# Nanobody design against cold shock-like protein CspA

Target, CspA: MEFGNIKWFSTEKGYGFIKPEAKGSDVFVHISTLERSGIRPDSLKGENKEKGIKGERVSYELREERGKNGEERKSAINLKLLEG

Starting nanobody binder, with both chains numbered sequentially: QVQLQESGGGLVQAGGSLRLSCAASGSEFLVFFKGWYRQAPGKQRELVAAITLFFYQFYANSVKGRFTISRDNAANTVYLQMNSLKPEDTAVYYCNVVDFYDDEDFEDYWGQGTQVTVSS

Here is the predicted structure of the unmutated complex.
Amino acid sequence: MEFGNIKWFSTEKGYGFIKPEAKGSDVFVHISTLERSGIRPDSLKGENKEKGIKGERVSYELREERGKNGEERKSAINLKLLEG
Amino acid sequence: QVQLQESGGGLVQAGGSLRLSCAASGSEFLVFFKGWYRQAPGKQRELVAAITLFFYQFYANSVKGRFTISRDNAANTVYLQMNSLKPEDTAVYYCNVVDFYDDEDFEDYWGQGTQVTVSS
């Protein structure tokens, strides 16, 4: 189980990214994951660096995929909004 | 170097069916596929249906129960089965592929689209 903050999410694009707590690349999140997790996409505001706001705190399961050149892609499933 | 090919559009009477296909000549297409979108004249492009490598599905409310997305990994193809078509489904349908090679860099690829016209 991993933790992070929503960096941004676009309802128009149908995806966004999570900034993980652990060091590493951003984690992709698809609108289907939000729907499956019971999270309304329009409830995600994301970070606002000008106001010093971190995005919504989440827990998730990490999935890795191999890309064209053998490079790792990170995606999130089983997302939960955390309070606090 | 993803080369997208949408196909299967056409003219159909209301209540009819069409099956759209989205395929690419690259072997990694299904890793990058993000969804089917449509754009009607004078409207913004909207996400219609999606399926991920984890087989999570998404459908816009306007198409639930009528459209079915599926994938054939062996054929490197994603399908959109459209049943009970209505005139408001008239649009150009696009598949979208996103390559996020770097952590924070990504590129969208769109095909030319396939026209779906539903007459009443």
């Amino acid at each position: 189980m991993e933790f992070g903050n929503i960096k941004w999410f676009s309802t128009e694009k149908g995806y966004g990214f999570i900034k993980p707590e652990a060091k590493g690349s951003d984690v992709f999140v698809h609108i289907s994951t939000l729907e499956r997790s019971g999270i309304r996409p329009d409830s995600l505001k994301g970070e606002n660096k000008e106001k010093g706001i971190k995005g919504e705190r989440v827990s998730y399961e990490l999935r890795e995929e191999r890309g064209k050149n053998g490079e790792e892609r990170k995606s999130a499933i089983n997302l939960k909004l955390l309070e606090g | 170097q993803v080369q997208l090919q949408e196909s299967g559009g056409g003219l159909v009477q209301a209540g009819g069916s069409l099956r759209l296909s989205c395929a690419a000549s690259g072997s990694e297409f299904l890793v990058f596929f993000k969804g089917w979108y449509r754009q009607a004249p004078g409207k913004q492009r909207e996400l219609v249906a999606a399926i991920t490598l984890f087989f999570y599905q998404f459908y816009a409310n306007s198409v639930k129960g009528r459209f079915t997305i599926s994938r054939d990994n062996a054929a490197n193809t994603v399908y959109l089965q459209m049943n009970s078509l209505k005139p408001e489904d008239t649009a150009v349908y696009y598949c979208n592929v996103v390559d996020f090679y770097d952590d924070e860099d990504f590129e969208d690829y769109w095909g030319q689209g396939t026209q779906v016209t539903v007459s009443s």

All structures and effects on binding here are computed, so they are plausible estimates and not measurements.

## Trial 1: phenylalanine 54 to threonine, phenylalanine 58 to leucine, phenylalanine 100 to alanine, aspartate 103 to isoleucine

Taken together, these binder changes push predicted binding downward. In the starting design, CDR2 rests Phe54 against target Arg63 and Ile77, and Phe58 against target Ile31 and Ser32. In CDR3, Phe100 meets target Phe17, Phe28 and Arg73, and Asp103 touches target Ser25. The variant has no reliable pose, perhaps because smaller side chains cannot cover what the rings did. The starting sequence remains the working design.

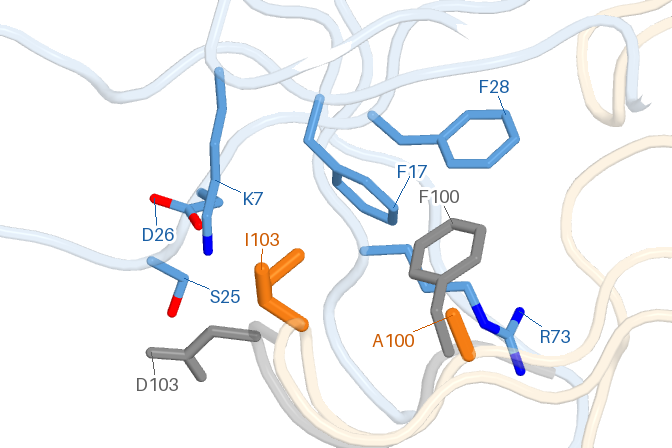
Binder aspartate 103 to isoleucine and phenylalanine 100 to alanine near target Ser25, Phe17, Phe28 and Arg73, with old side chains gray, new ones orange and target residues blue. Each close-up shows one of several predicted models, with close polar atoms joined by dashes; some don't hold up in repeat predictions, and the text doesn't count them.

## Trial 2: phenylalanine 54 to leucine, phenylalanine 100 to leucine

With this pair, the binder is predicted to hold the target more loosely. Leucine is hydrophobic but lacks a flat face to lay against the target's arginines and rings. No dependable pose emerges, which hints that hydrophobicity alone is insufficient at one or both positions. Neither change is kept.

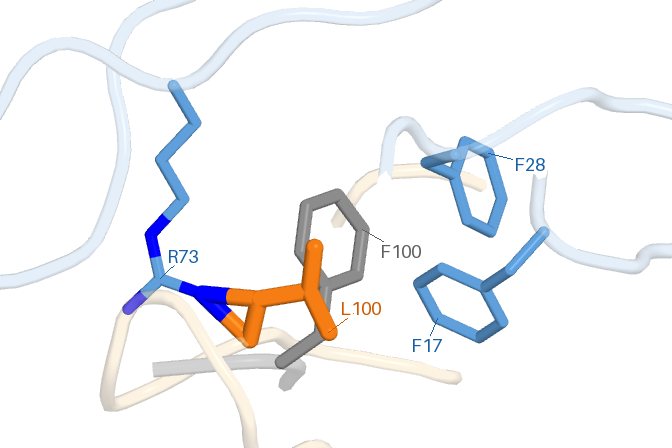
Binder phenylalanine 100 to leucine, beside target Phe17, Phe28 and Arg73.

## Trial 3: glutamate 28 to aspartate, glutamine 57 to threonine, phenylalanine 100 to proline

Our model suggests that these changes hinder recognition of the target. Binder Glu28 in CDR1 only grazes target Arg66 to Lys68, and Gln57 in CDR2 only grazes target Ser32 and Glu35. Phe100 therefore has the most contact to lose, but the uncertain pose leaves the cause open. The working design stands.

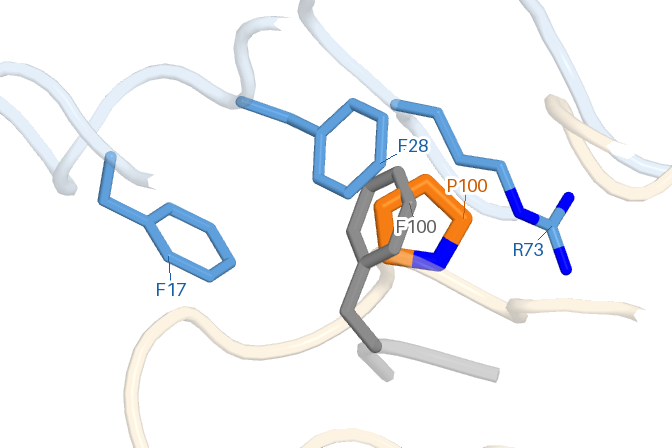
Binder phenylalanine 100 to proline, beside target Phe17, Phe28 and Arg73.

## Trial 4: tyrosine 56 to phenylalanine, phenylalanine 100 to isoleucine, phenylalanine 106 to isoleucine

It would seem that this set leaves predicted affinity lower. Binder Tyr56 in CDR2 lies against target Thr33, Arg36 and Ile77, and Phe106 in CDR3 against target Trp8, Tyr15 and Phe17. A hydroxyl and two rings go at once, and the variant cannot be placed with confidence. It is set aside.

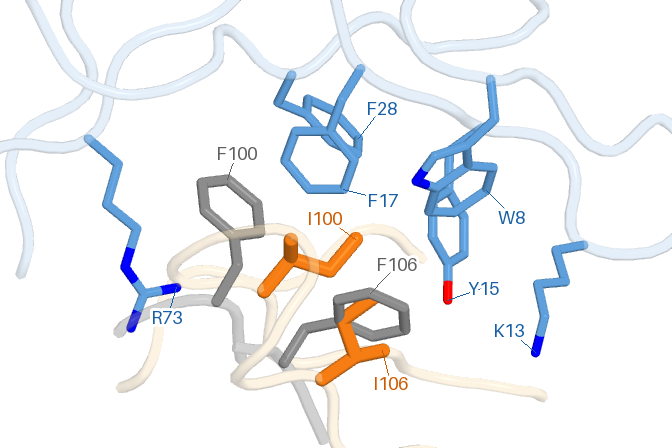
Binder phenylalanines 100 and 106 to isoleucine, near target Trp8, Tyr15, Phe17 and Phe28.

## Trial 5: phenylalanine 100 to glutamine, tyrosine 101 to leucine, phenylalanine 106 to glycine

In essence, these changes drive modelled binding down. Binder Tyr101 merely brushes target Glu71, but the other two residues cover the target's aromatic patch. Polar glutamine and flexible glycine are plausibly poor partners for that surface, though no trustworthy pose confirms this. Nothing carries forward.

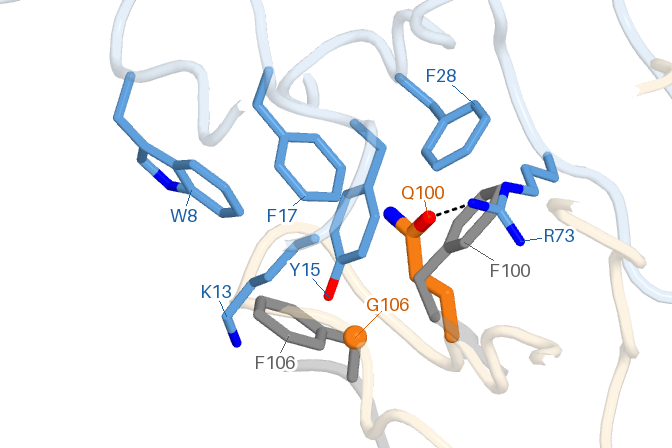
Binder phenylalanine 100 to glutamine and phenylalanine 106 to glycine, near target Trp8, Tyr15, Phe17 and Phe28.

## Trial 6: leucine 53 to lysine, phenylalanine 54 to serine, phenylalanine 100 to valine

This variant is expected to bind less tightly. Binder Leu53 in CDR2 skims target Glu65, where lysine could in principle form a salt bridge. Any such benefit may be outweighed by the loss of both rings, and the pose is again uncertain. The working design stays.

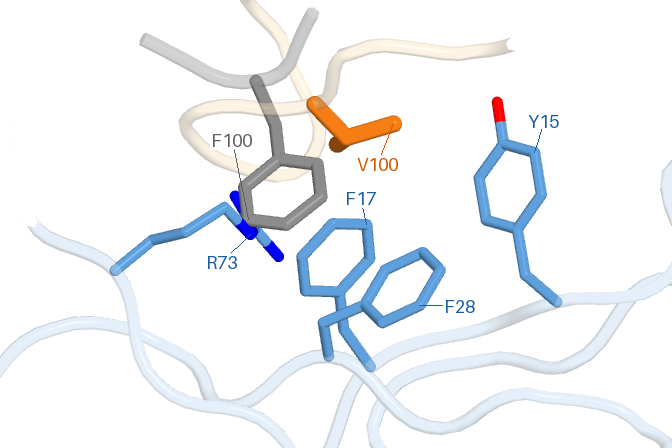
Binder phenylalanine 100 to valine, beside target Phe17, Phe28 and Arg73.

## Trial 7: tyrosine 56 to threonine, phenylalanine 58 to serine, tyrosine 59 to asparagine, aspartate 103 to tyrosine

The model suggests that this combination impairs recognition. It strips CDR2 of two rings that rest on the target's helix, along with Tyr59, which just reaches target Glu35, and it adds bulk near target Ser25. No credible pose results even though binder Phe100 is intact, so CDR2 probably matters too. The changes are dropped.

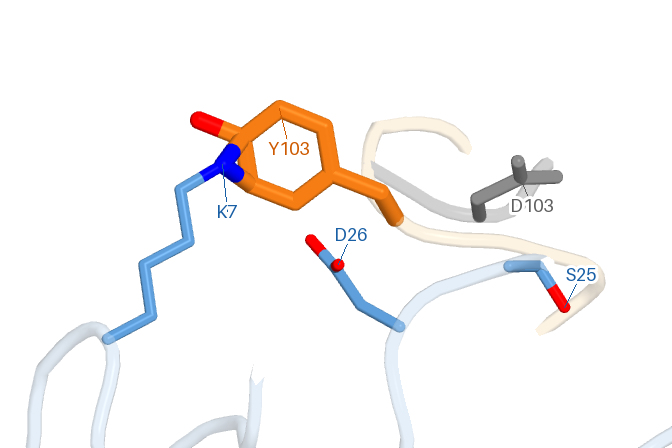
Binder aspartate 103 to tyrosine, beside target Lys7, Ser25 and Asp26.

## Trial 8: threonine 52 to asparagine, phenylalanine 58 to tyrosine, phenylalanine 100 to tyrosine, phenylalanine 106 to proline

These changes appear to leave predicted affinity higher. In CDR2, Asn52 keeps threonine's contact with target His30, and its amide adds a hydrogen bond to target Ser32. Binder Tyr58 holds target Ile31 and Ser32 and extends to Glu35. Binder Tyr100 retains target Phe28 and Arg73 but leaves Phe17, while Pro106 retains target Tyr15 and Phe17 but leaves Trp8.

Elsewhere, binder Phe32 and Phe33 gain contact with target Glu65 and His30 respectively, and Tyr37 bonds to the backbone of target Glu12. Binder Lys34 loses its contacts, and Asp108 its salt bridge to target Lys13. The added polar groups may help, but no change can be credited alone. All four enter the working design.

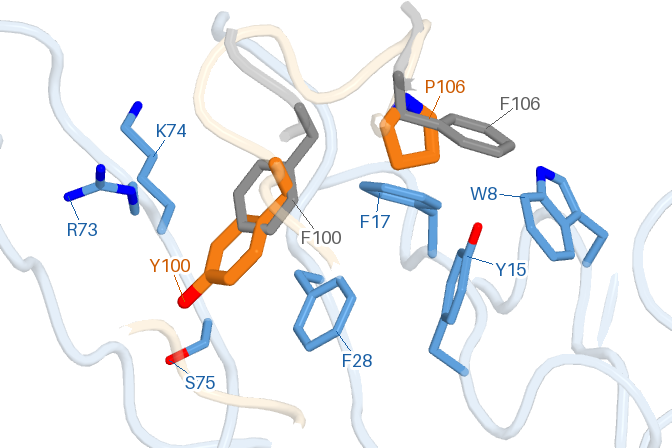
Binder phenylalanine 100 to tyrosine and phenylalanine 106 to proline, near target Tyr15, Phe17, Phe28 and Arg73.

## Trial 9: tyrosine 58 to tryptophan, tyrosine 100 to threonine, glutamate 104 to aspartate, proline 106 to leucine

Overall, this set pushes predicted binding downward. Binder Trp58 and Leu106 touch the same target residues as their predecessors, and position 104 has no lasting contact either way. Binder Thr100 stays on target Phe28 but trades packing against Arg73 for a backbone hydrogen bond, and binder Asp108 loses its bond to target Tyr15. Extra bulk at 58 and 106 seems not to compensate, and the set is discarded.

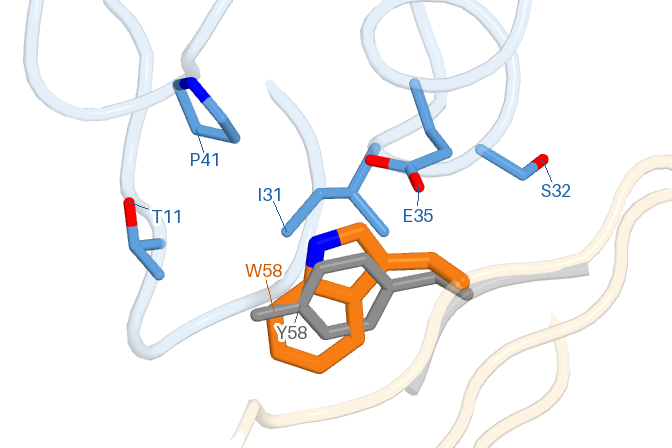
Binder tyrosine 58 to tryptophan, beside target Ile31, Ser32 and Glu35.

## Trial 10: phenylalanine 32 to tyrosine, phenylalanine 33 to tyrosine, tyrosine 56 to phenylalanine, aspartate 108 to glycine

Here the binder is predicted to hold the target far more loosely. The CDR1 rings that lie against target Glu65, Phe28 and His30 gain hydroxyls, the ring beside target Ser32, Arg36 and Ile77 loses one, and the carboxylate bonded to target Tyr15 disappears. Without a reliable pose, these effects cannot be separated. None is adopted.

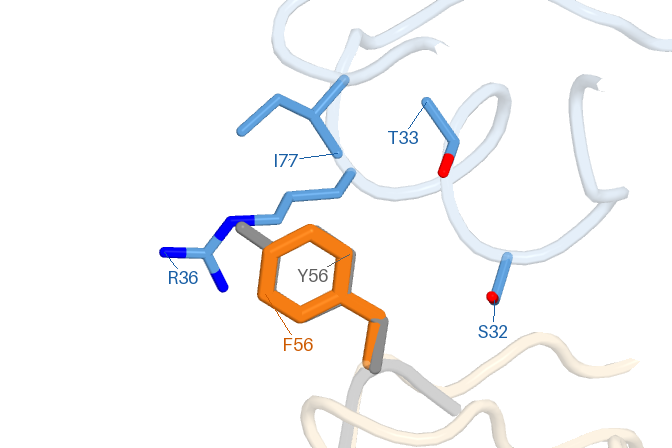
Binder tyrosine 56 to phenylalanine, beside target Ser32, Arg36 and Ile77.

## Trial 11: tyrosine 56 to glutamine, tyrosine 100 to alanine

Our model suggests that this pair severely hinders recognition. Binder Tyr56 covers target Ser32, Arg36 and Ile77, and Tyr100 covers target Phe28 and Arg73. Removing both rings probably weakens two separate anchors, and no convincing pose remains. Both tyrosines stay.

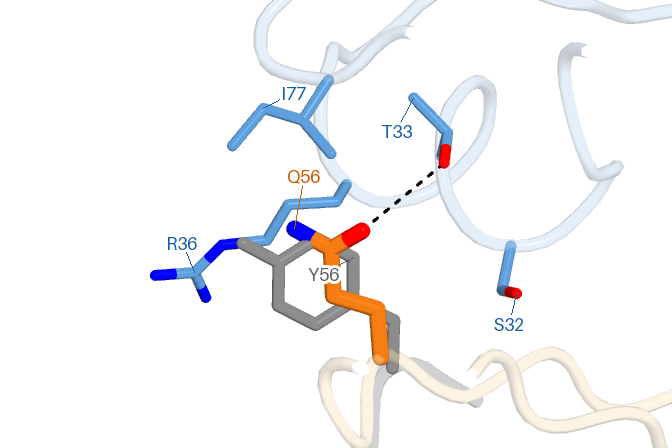
Binder tyrosine 56 to glutamine, beside target Ser32, Arg36 and Ile77.

## Trial 12: valine 31 to leucine, tyrosine 101 to isoleucine, aspartate 102 to valine

It would seem that these changes raise predicted affinity. Binder positions 31 and 102 previously have no stable contact. Now the longer Leu31 in CDR1 reaches target Glu65 and Arg73, while Val102 lies along target Glu72, Arg73 and Lys74 and forms a backbone-to-backbone hydrogen bond with Glu72. Binder Ile101 preserves tyrosine's contacts with target Glu71 and Arg73.

Valine and isoleucine favor extended backbones, which may help CDR3 pair with this target strand. Although binder Phe32, Asn52 and Asp103 each lose a contact, all three changes join the working design.

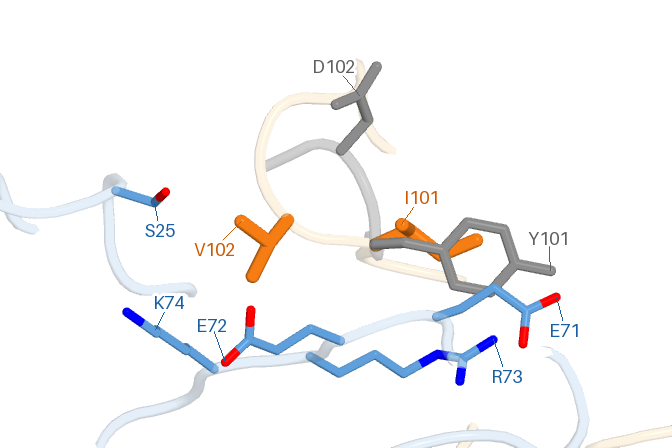
Binder tyrosine 101 to isoleucine and aspartate 102 to valine, along target Glu71 to Lys74.

## Trial 13: glutamate 28 to alanine, asparagine 52 to threonine

Together, these changes send modelled binding sharply down. Binder Glu28 now touches target Gly67 and bonds to the backbone of Lys68, and alanine does neither. Binder Thr52 touches target His30 but forfeits the bond to Ser32. Binder Phe33 also leaves target Phe28, and Asp108 releases target Tyr15. The lost hydrogen bonds are a likely cause, and the pair is rejected.

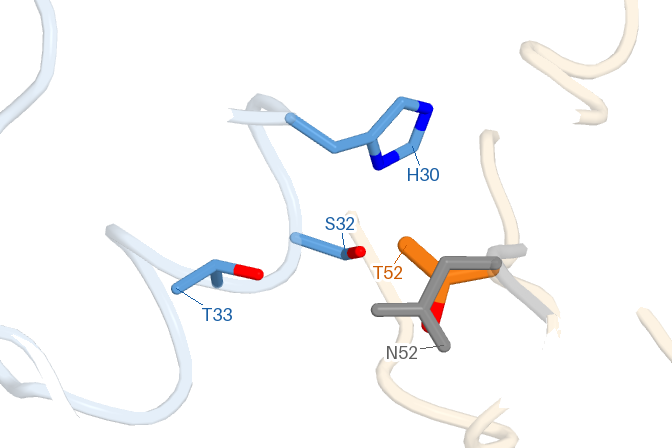
Binder asparagine 52 to threonine, beside target His30, Ser32 and Thr33.

## Trial 14: phenylalanine 33 to alanine, tyrosine 100 to proline

This variant is predicted to bind much like the working design. Binder Ala33 keeps target His30 but loses Phe28, and Pro100 keeps target Phe28 and Arg73 but loses Lys74. Binder Asn52 regains target His30, while Asp108 loses its bond to target Tyr15. In this setting, neither position seems to need an aromatic ring. The working design is unchanged.

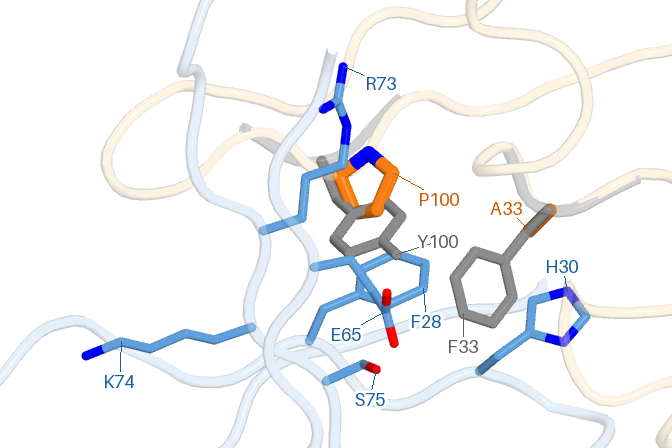
Binder tyrosine 100 to proline and phenylalanine 33 to alanine, near target Phe28, His30 and Arg73.

## Trial 15: tyrosine 56 to serine, tyrosine 100 to leucine

The model suggests that these changes greatly impair recognition, and it finds no dependable pose. Serine is probably too small to span target Ser32, Arg36 and Ile77. Since binder position 100 tolerates proline in trial 14, suspicion falls on position 56, although leucine may also fit poorly against target Phe28 and Arg73. Neither is kept.

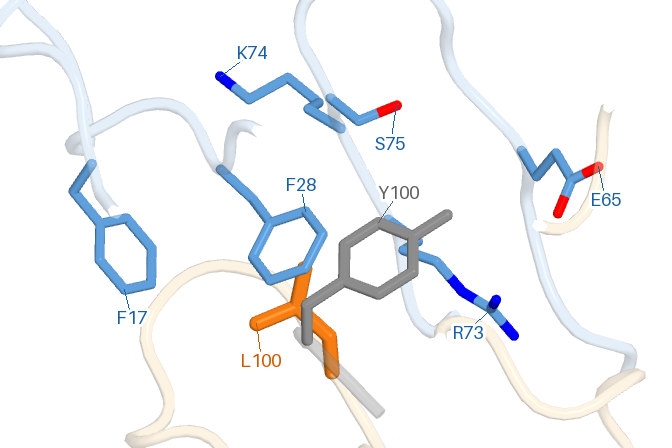
Binder tyrosine 100 to leucine, beside target Phe28, Arg73 and Lys74.

## Trial 16: leucine 31 to tyrosine, tyrosine 56 to arginine, aspartate 108 to serine

This set appears to leave predicted affinity much lower. Binder Tyr31 keeps leucine's partners, but Arg56 abandons tyrosine's packing and puts a positive charge near target Arg36, where repulsion is likely. Binder Ser108 loses target Tyr15, and Glu28 loses its bond to target Lys68. Binder Tyr100 trades target Arg73 and Lys74 for Phe17, and Pro106 gains target Phe28. The working design stands.

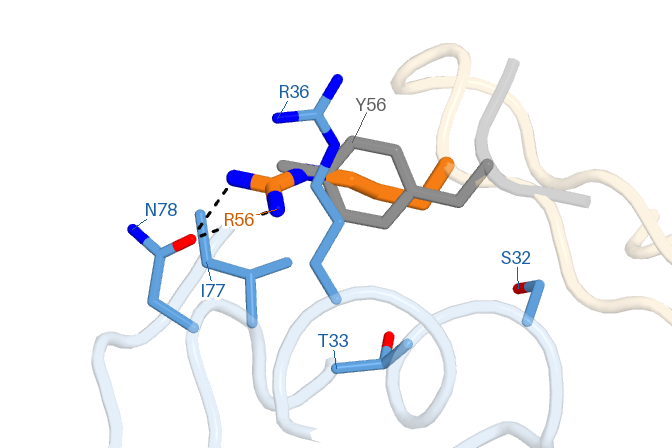
Binder tyrosine 56 to arginine, beside target Ser32, Arg36 and Ile77.

## Trial 17: glutamate 28 to aspartate, phenylalanine 54 to alanine

On balance, this pair pushes predicted binding downward. The shorter binder Asp28 gives up target Gly67 and Lys68 for a salt bridge with Arg73, and remains near the like-charged Glu71. Binder Ala54 loses target Ile77 and scarcely reaches Arg63. Binder Tyr100 shifts from target Arg73 and Lys74 to Phe17 and Asp26. The new contacts apparently do not repay the losses, and both changes are dropped.

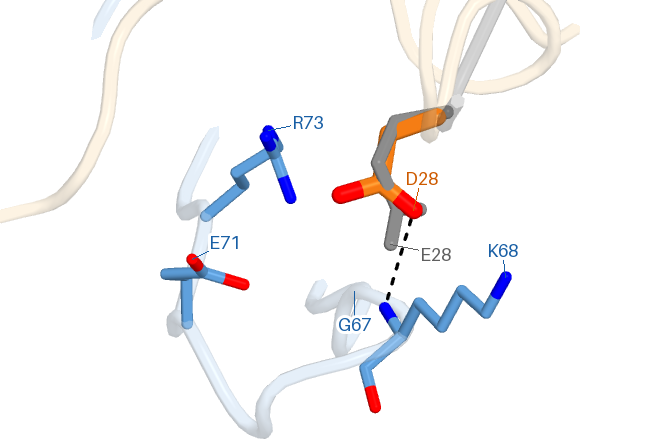
Binder glutamate 28 to aspartate, near target Gly67, Lys68, Glu71 and Arg73.

## Trial 18: leucine 31 to phenylalanine, isoleucine 51 to histidine, tyrosine 56 to glutamate

With these changes, binding is expected to be looser. Binder Phe31 keeps target Glu65 but loses Arg73, which gains a salt bridge from binder Glu28. Position 51 in CDR2 stays marginal near target His30. Binder Glu56 retains target Ser32 and Arg36 and bonds to Thr33, but loses Ile77. An acid may suit this site better than arginine while still lacking tyrosine's broad face. Nothing is retained.

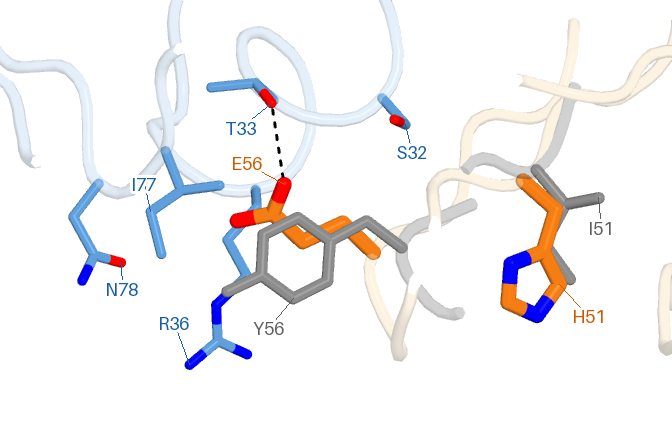
Binder tyrosine 56 to glutamate and isoleucine 51 to histidine, near target Ser32, Thr33, Arg36 and Ile77.

## Trial 19: phenylalanine 33 to valine, glutamine 57 to threonine

Our model suggests that this pair enhances recognition. Binder Val33 reaches target Phe28 and His30 just as phenylalanine does, and Thr57 remains at the fringe of target Ser32 and Glu35. Binder Val98 loses target Phe28, and Tyr100 loses target Lys74, so the contacts do not explain the gain. Both changes enter the working design.

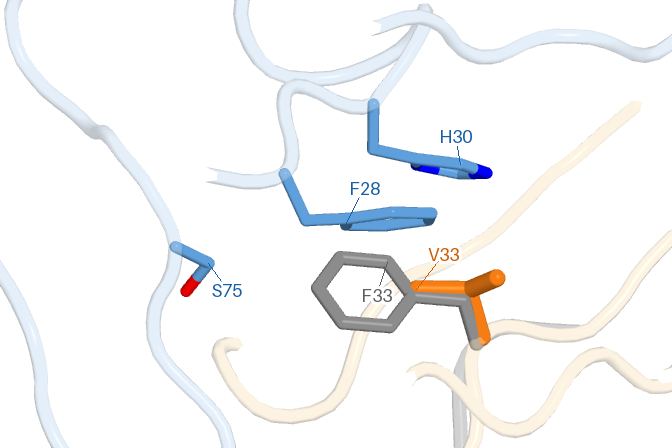
Binder valine replacing phenylalanine 33, beside target Phe28, His30 and Ser75.

## The final design

The design from trial 19 is the best overall. It combines the changes of trials 8, 12 and 19, has a confidently modelled interface, and is predicted to bind far better than the starting design.

Final sequence: QVQLQESGGGLVQAGGSLRLSCAASGSEFLLFVKGWYRQAPGKQRELVAAINLFFYTYYANSVKGRFTISRDNAANTVYLQMNSLKPEDTAVYYCNVVDYIVDEDPEDYWGQGTQVTVSS

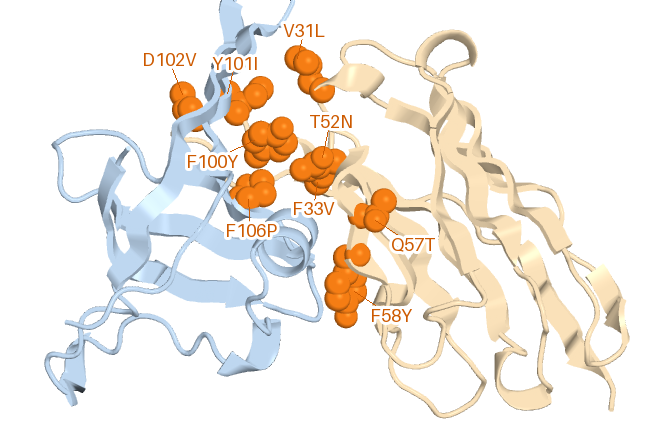
The final complex, with the target pale blue, the binder pale orange and side chains that differ from the start as orange spheres.

## What the target wants from a binder

Because every trial combines changes, each preference is an inference. In CDR2, the predictions favor aromatic side chains: Phe54 against target Arg63 and Ile77, Tyr56 against target Ser32, Arg36 and Ile77, and Tyr58 against target Ile31, Ser32 and Glu35.

On the target's aromatic patch, they favor binder Val33 and Tyr100 at Phe28, and Pro106 at Tyr15 and Phe17. Compact side chains can serve here, even proline at 100 in one setting. Along target Glu71 to Lys74, they favor aliphatic binder residues, namely Leu31, Ile101 and the backbone-paired Val102.

The favored design also keeps polar links: hydrogen bonds from binder Glu28, Asn52 and Asp108 to target Lys68, Ser32 and Tyr15 respectively, and salt bridges from binder Asp99 and Lys64 to target Arg73 and Glu35.

The predictions weigh against replacing binder Phe54 or Tyr56, placing a positive charge beside target Arg36, shortening binder Glu28, or stripping rings from CDR2 and CDR3 together.